Student: What is the target, and where does the binder sit on it?

Tutor: It is an Hcy-binding domain-containing protein from Acidobacteriota, possibly just one domain of it. The site is a helical surface that mixes hydrophobic side chains with arginines. All the structures and outcomes here are computed, judged at a predicted interface rather than measured.

Student: Here is the target sequence: MTIDELTRWLIGGPKVLDGATGSELLRRGVSAAGRLWGVGALLEDPDAVRRLHRDYAAAGADALTAATFRIAPYSLRRVGLEDRTDELASLAVRLAREAGREAGRDLPVFASQTTLEDCYRPDLVPDDDTLRQEHAATAAALATAGADVLLLETFNTVREARIAVEAAAATGLPVIASFTCTSGGRILSGEGAAEAARAVTLPGVVAAGTNCTAVGEMLPALTSMAAATPLPLVAYANNAWYEQDSAFLIAEPVTPDRYGFCALGWITVGARLVGGCCGTGPEHIAALASQVLRRRS

And here is the starting minibinder: SDDEEEELKRFKEDADEFLEQFKFMYDNKLKVNILIEFLEIFLEVFADVTDPEEKKLADEYAEKMKEMLEEYMQ

This is the structural model for those sequences.
Amino acid sequence: MTIDELTRWLIGGPKVLDGATGSELLRRGVSAAGRLWGVGALLEDPDAVRRLHRDYAAAGADALTAATFRIAPYSLRRVGLEDRTDELASLAVRLAREAGREAGRDLPVFASQTTLEDCYRPDLVPDDDTLRQEHAATAAALATAGADVLLLETFNTVREARIAVEAAAATGLPVIASFTCTSGGRILSGEGAAEAARAVTLPGVVAAGTNCTAVGEMLPALTSMAAATPLPLVAYANNAWYEQDSAFLIAEPVTPDRYGFCALGWITVGARLVGGCCGTGPEHIAALASQVLRRRS
Amino acid sequence: SDDEEEELKRFKEDADEFLEQFKFMYDNKLKVNILIEFLEIFLEVFADVTDPEEKKLADEYAEKMKEMLEEYMQ
């Protein structure tokens, strides 16, 4: 998709991004999703990844997110796989593309890219030269893999997000930039969500927003961002997913129907792309798709 | 019955979510057209409710939001 095509696609009405990959695979008993710093499922159970993408397409997603969250060479070095970024990018994009077609749909594939370190550790963000090198290498691999959109998600500082956006925009692909927020309309570093959205309102960026933010914090974050950028917003929440004692739990999740109702508020304040982050699955995407369809007519 | 009571409780929790979001929009002084649009969405979502208790509850929530909107527009 070109920048103009994606812009028209978002402005033409709300669209549904798919839900969680890692947490949903773990919920299905695919333990490989918890291994190798998040690339275990791609390597050990790619058919489970393909089936999940197909399930999201069948649920009514308008775009599929390729399982590329942790494939930067920097990230893969943690598990001795730093030379496999291009291979894993190609595999992840192909699995999403083929699954959509298998479901009878020709859906755009959004390639996930995030922080080099743990996305919940803004204190660990590397120096600028490392950020420039690693985000450029990752964005280039995703572009070569045939991604339609670079989905820069779960960013926790303005510094890393801006560098990643510049690197991603240099590929010529459309860019979406999204932050994880806390209470009070702030991103994880403590910087304001408005400041963050403004900082990534750059050439090549077609949407900004928030992801893996607690459901109850989405509306404050989106409202703050809407005041700071003319871009359409992207919104996909954490449905109470967290790690405790080497296990993953969902504490007090919202039901699929209520998740869909929450998203109506997000759309009303400016979201044009809504989906699910950690703790969501195809049932949440089906509820979203149902609400979005009513709004289109 | 217990099933009917639980269903009504769940319905109320769903309607509460809308009211909480509407109050957020009100308290943060968003543009009036946003509040109007969100109220219209509430009415659309609950338009086909046939259960008498659920319909009464939906009507009460709608009236609450309409009253708040009237105050907002003053």

How do they meet?

Tutor: Mainly through the binder's first two helices. The binder has 74 residues, so any residue numbered above that is the target's. Each trial is built on and compared with the reference, the best design so far.

Student: Do F18W and F24S compromise binding relative to the starting reference?

Tutor: Yes, they are predicted to compromise it severely. In helix 1, Phe18 rests against the target's Phe261 and Leu264, while Phe24 covers Leu219, Pro220 and Thr223. The variant has no reliable placement. Tryptophan may crowd one patch, or little serine may leave the other uncovered.

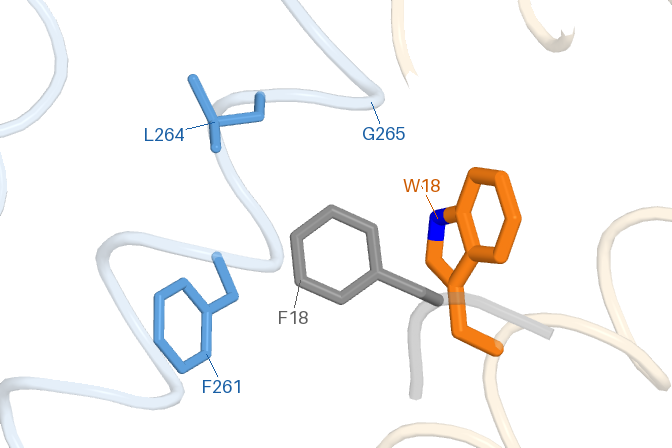
F18W is laid onto the reference pose near Phe261, Leu264 and Gly265, with the old side chain gray, the new one orange and target residues blue. The close-ups each come from a single predicted structure, whose polar contacts are dashed; the text follows the consensus of the predictions, so the two can differ.

Student: Would F24N with I41Y help or hurt the interaction?

Tutor: Hurt, and badly, the prediction says. Ile41 in helix 2 lies against Leu264 and Arg295, where tyrosine may be too bulky, and asparagine replaces the ring at 24 with a small polar group. Without a trustworthy pose, both explanations are inferences.

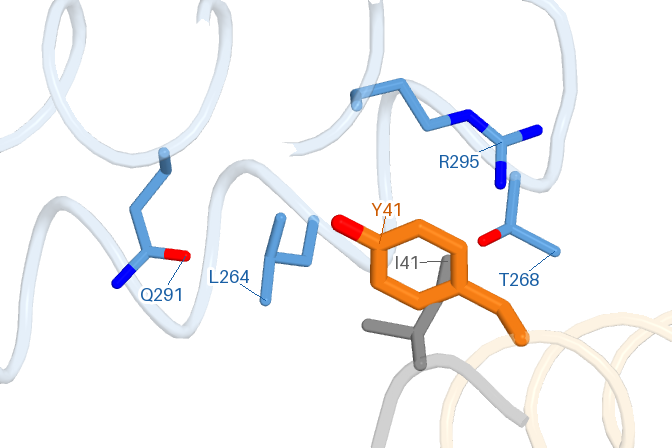
I41Y is shown with the target's Leu264, Thr268, Gln291 and Arg295.

Student: Do F24W and E44W strengthen the binder's hold?

Tutor: No, predicted binding gets much weaker, and the docking becomes uncertain. Tryptophan cannot replace the salt bridge from Glu44 in helix 2 to Arg295, and at 24 it may outgrow the space phenylalanine fills.

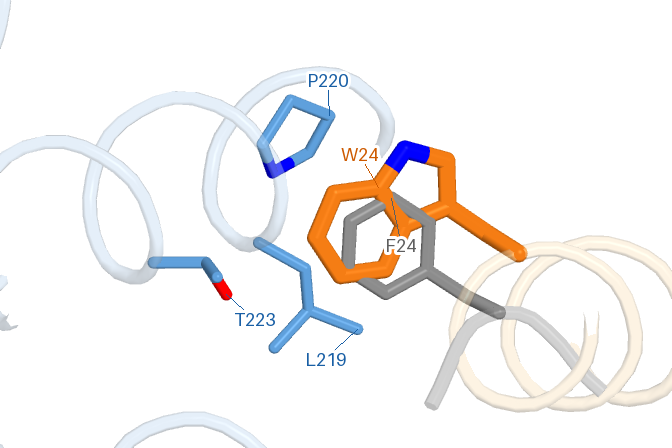
F24W is shown with the target's Leu219, Pro220 and Thr223.

Student: Give me a call on E13A with L30W: keep, cut, or indifferent?

Tutor: Cut; modelled binding worsens sharply. Alanine removes the salt bridge between Glu13 in helix 1 and Arg258, while the loop's Leu30, which touches Thr223, becomes much larger. No dependable pose emerges, and either change could be responsible.

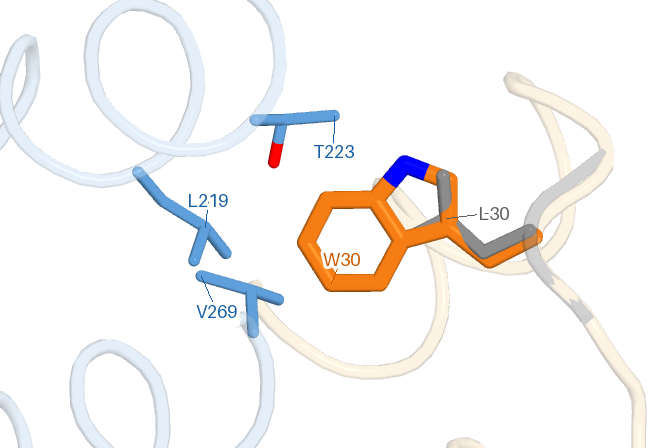
L30W is laid onto the reference pose near the target's Leu219, Thr223 and Val269.

Student: What's the likely effect of Q21H with M25E?

Tutor: Likely a large loss in binding. Gln21 in helix 1 touches Leu219 and hydrogen-bonds to the backbone of Cys262 and Gly265, a geometry histidine may not reproduce. Met25 only grazes Leu219, Gly265 and Val269, but a charge may be unwelcome in such nonpolar company. The new contacts cannot be assigned.

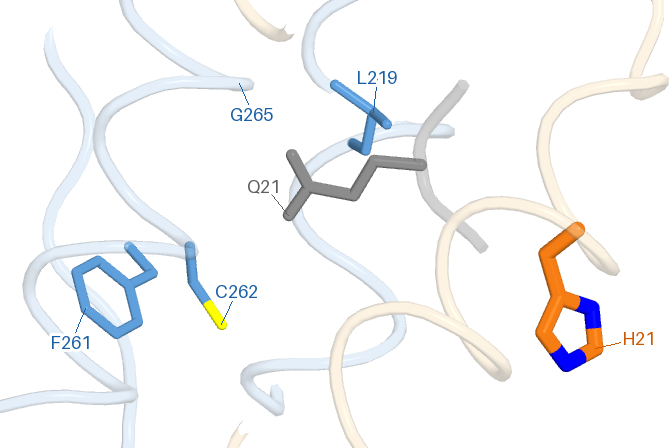
Q21H is laid onto the reference pose near the target's Leu219, Phe261, Cys262 and Gly265.

Student: Do E17A and F38D compromise binding?

Tutor: Yes, heavily in the prediction, which finds no convincing arrangement. Glu17 in helix 1 lies along Arg258 and Cys262, and Phe38 in helix 2 covers Gly265 and Thr268. Glycine leaves room for a ring to approach the backbone, and short, charged aspartate is probably a poor substitute. Alanine may also give up some packing.

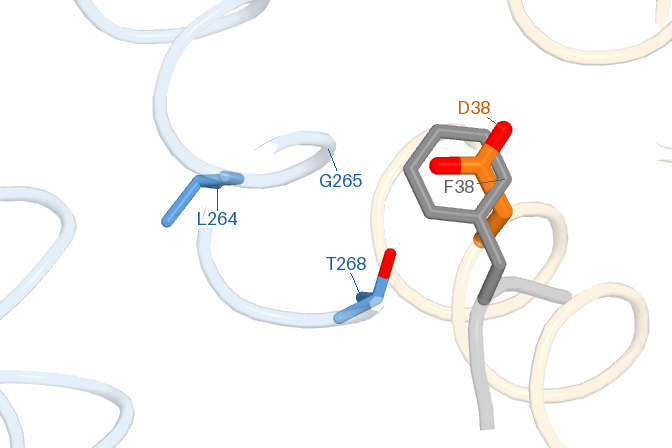
F38D is shown with the target's Leu264, Gly265 and Thr268.

Student: Would E17R with I41M help or hurt?

Tutor: They are expected to hurt a great deal. Arginine at 17 might repel Arg258, and flexible methionine might fit Leu264 less snugly than branched isoleucine. The pose is too uncertain to say.

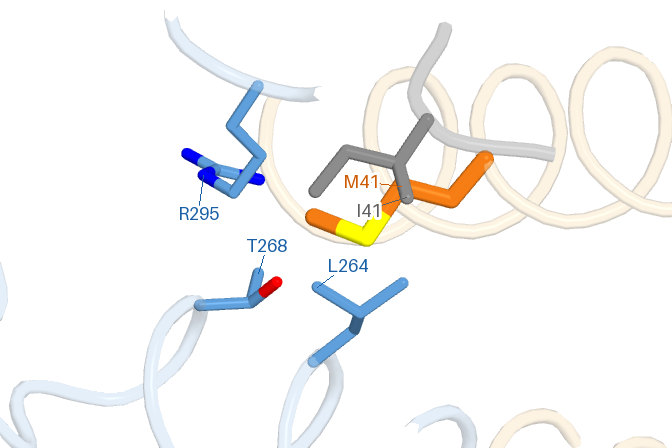
I41M is shown with the target's Leu264, Thr268 and Arg295.

Student: Do R10E and I34N strengthen the hold?

Tutor: No, computed binding stays roughly where it was. Position 10 in helix 1 just brushes Arg258 with either charge. Ile34 in helix 2 skims Thr268 and Val269, whereas asparagine hydrogen-bonds to the Thr268 backbone. Phe38 gains contact with Leu264, but Gln21 loses its bond to Gly265 and Glu37 leaves Thr268, so the effects may cancel. The starting design remains the reference.

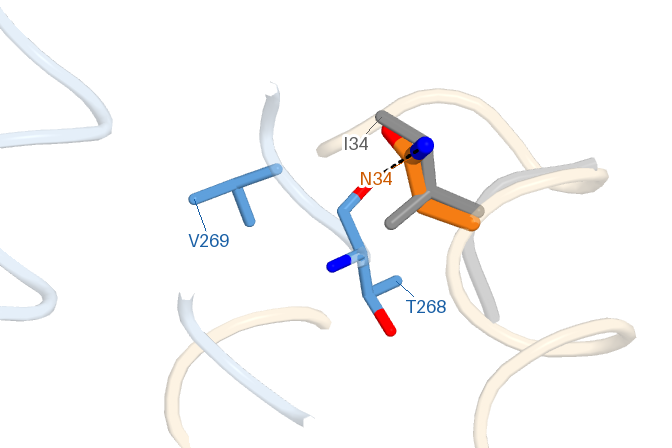
I34N is shown with the target's Thr268 and Val269.

Student: Keep, cut, or indifferent on E13T with F38Y?

Tutor: Cut; predicted binding is far worse, with no reliable docking. Threonine gives up the Glu13 salt bridge to Arg258, and tyrosine adds a hydroxyl that may not fit near Gly265 and Thr268. This trial cannot separate the two.

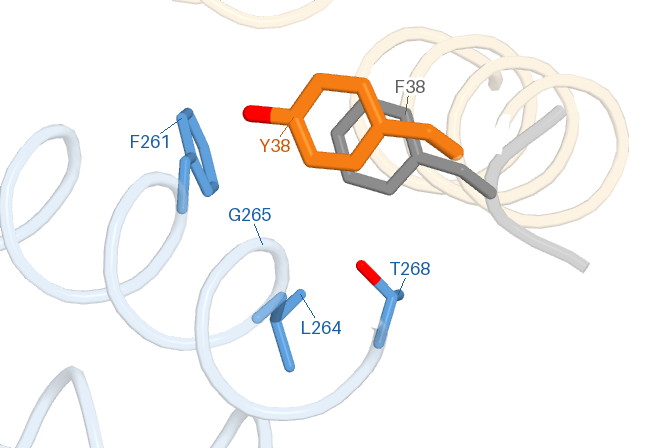
F38Y is shown with the target's Phe261, Leu264, Gly265 and Thr268.

Student: What's the likely effect of R10E with E44D?

Tutor: Likely a gain in binding. Glu10 still only brushes Arg258, while the salt bridge at 44 moves from Arg295 to Arg294. The shorter acid may suit that pair of arginines, and removing a positive charge near Arg258 could also help, though neither change is tested alone. Both enter the reference.

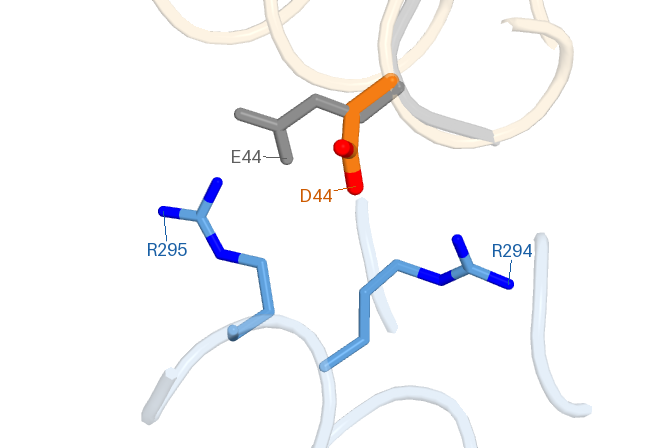
E44D is shown with the target's Arg294 and Arg295.

Student: Do F24Y and T50E compromise binding relative to this new reference?

Tutor: Yes, the predicted loss is large. Yet Tyr24 meets Leu219, Pro220 and Thr223 as phenylalanine does, and loop position 50 has no lasting contact before or after. The contacts do not explain this result.

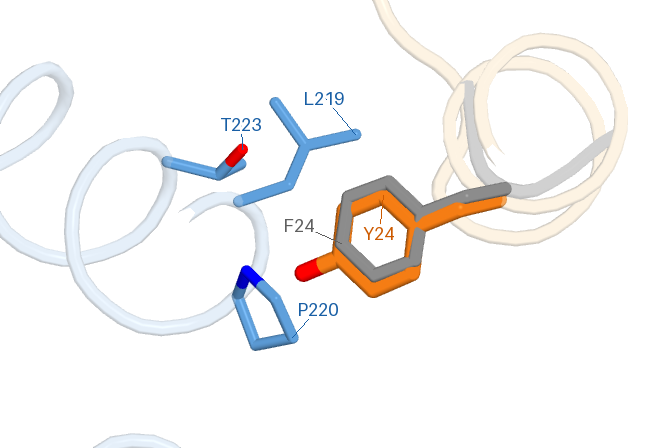
F24Y is shown with the target's Leu219, Pro220 and Thr223.

Student: Would F24Y help or hurt alongside A47K?

Tutor: Neither, really, in the prediction, so the reference stands. Tyr24 covers the same patch, and loop position 47 makes no stable contact as alanine or lysine. This suggests that tyrosine is tolerated, and that the previous loss involves T50E or that particular pairing.

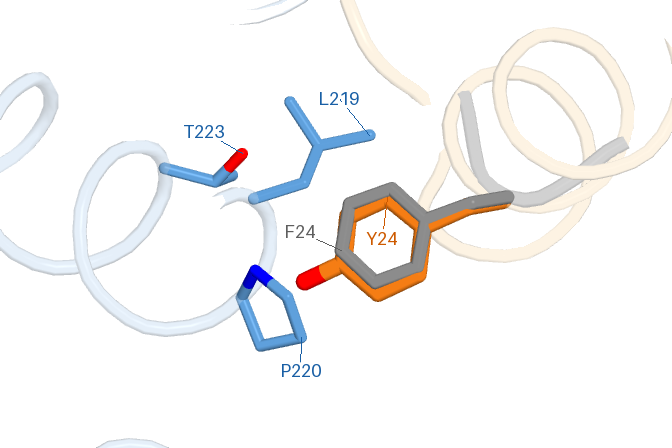
F24Y appears beside the target's Leu219, Pro220 and Thr223.

Student: Do E17V and F24Y strengthen the hold?

Tutor: Yes, they strengthen predicted binding, and both are carried forward. Val17 keeps glutamate's contacts with Arg258 and Cys262 and adds Phe261, while Tyr24 keeps its usual partners. A compact hydrophobic group against the Phe261 ring is a plausible source of the gain, although valine is never tested alone.

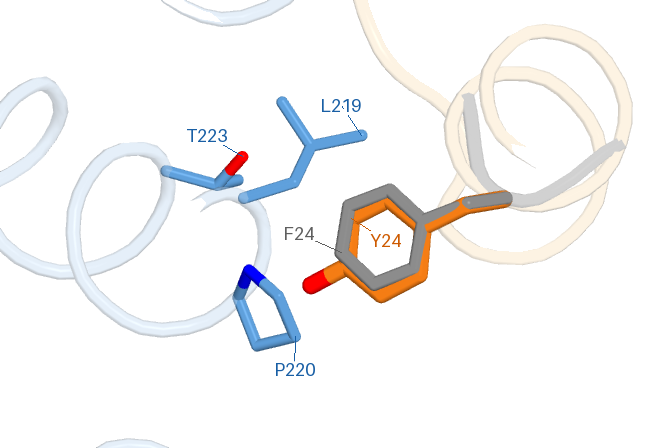
F24Y is drawn with the target's Leu219, Pro220 and Thr223.

Student: What's your call on D14T with I34M?

Tutor: Cut; modelled binding worsens. Asp14 in helix 1 touches Phe261 and forms a salt bridge with Arg258, and threonine keeps only the former. Met34 sits more fully on Thr268 and Val269 than isoleucine, while Glu37 loses Thr268. The added packing apparently fails to repay the losses.

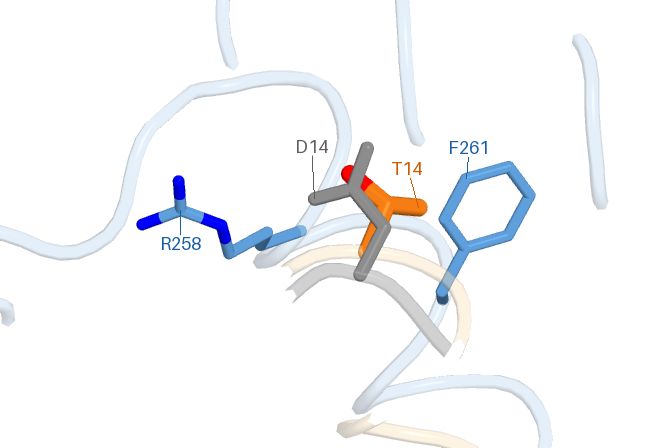
D14T is shown with the target's Arg258 and Phe261.

Student: What's the likely effect of E6K with E67D?

Tutor: Likely no real difference, and neither is kept. Position 6 in helix 1 and position 67 in helix 3 have no consistent target contact in either form. A hydrogen bond from the Glu10 backbone to Arg258 disappears without evident cost.

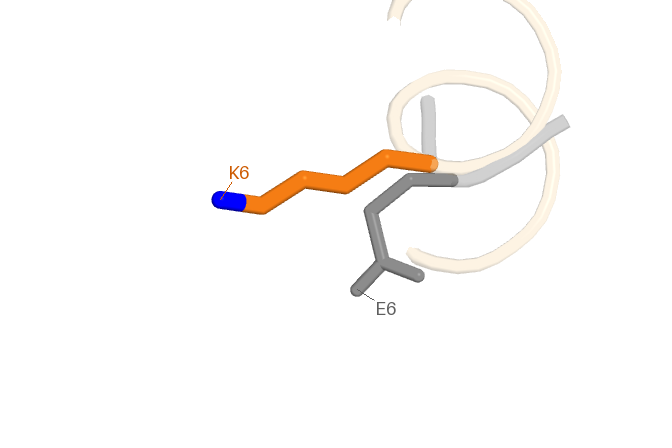
E6K is shown with no target residue close enough to draw.

Student: Do F11A and E37T compromise binding?

Tutor: No, they are predicted to match the reference, which stays as it is. Neither phenylalanine nor alanine at 11 in helix 1 steadily engages the target. In helix 2, Thr37 touches Thr268 as glutamate does, suggesting that this contact needs no charge, and Phe38 picks up Leu264.

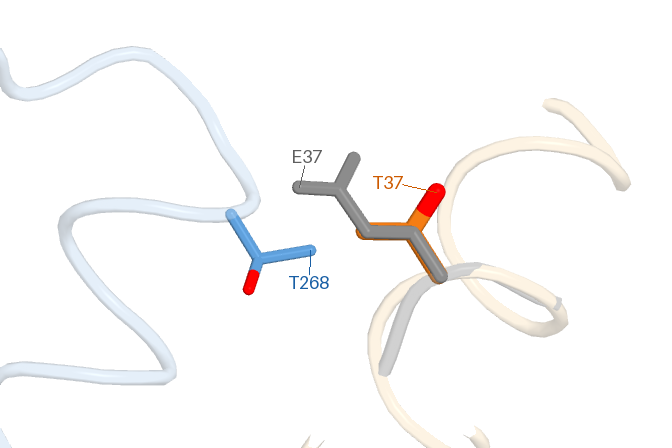
E37T is shown with the target's Thr268.

Student: Which design is best overall?

Tutor: The one carrying R10E, E17V, F24Y and E44D. It is predicted to bind far better than the start, with a confidently modelled interface in which Asp44 reaches both Arg294 and Arg295.

Its sequence is: SDDEEEELKEFKEDADVFLEQFKYMYDNKLKVNILIEFLEIFLDVFADVTDPEEKKLADEYAEKMKEMLEEYMQ

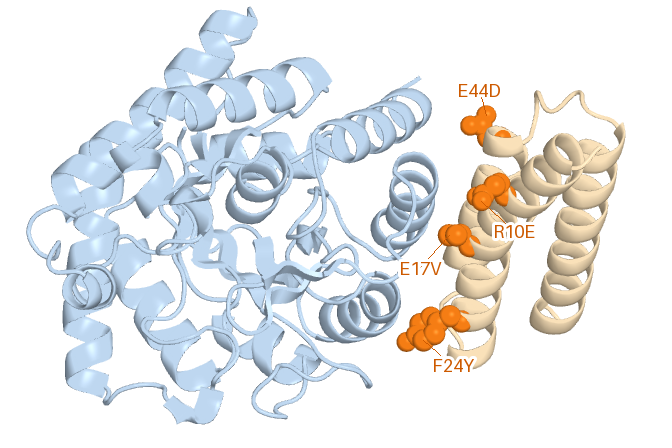
The final complex shows the target in pale blue and the binder in pale orange, with side chains that differ from the start as orange spheres.

Student: So what does this target want from a binder?

Tutor: The predictions favor a close-fitting hydrophobic centre flanked by acids. The binder's Val17, Phe18, Phe38, Ile41 and Val45 cover the target's Phe261, Leu264, Gly265 and Thr268. Phenylalanine or tyrosine at 24 covers Leu219, Pro220 and Thr223, with Leu30 alongside, and Gln21 supplies a hydrogen bond to the target's backbone. Glu13 and Asp14 pair with Arg258, and Asp44 with Arg294 and Arg295.

They disfavor designs that remove those acids, replace Gln21, put tryptophan into the interface, swap contacting rings for small polar groups, or place arginine at 17. Because the changes come in pairs, each warning is an inference. Even modest substitutions at 38 and 41 appear in large predicted losses, so phenylalanine and isoleucine are the best-supported choices there.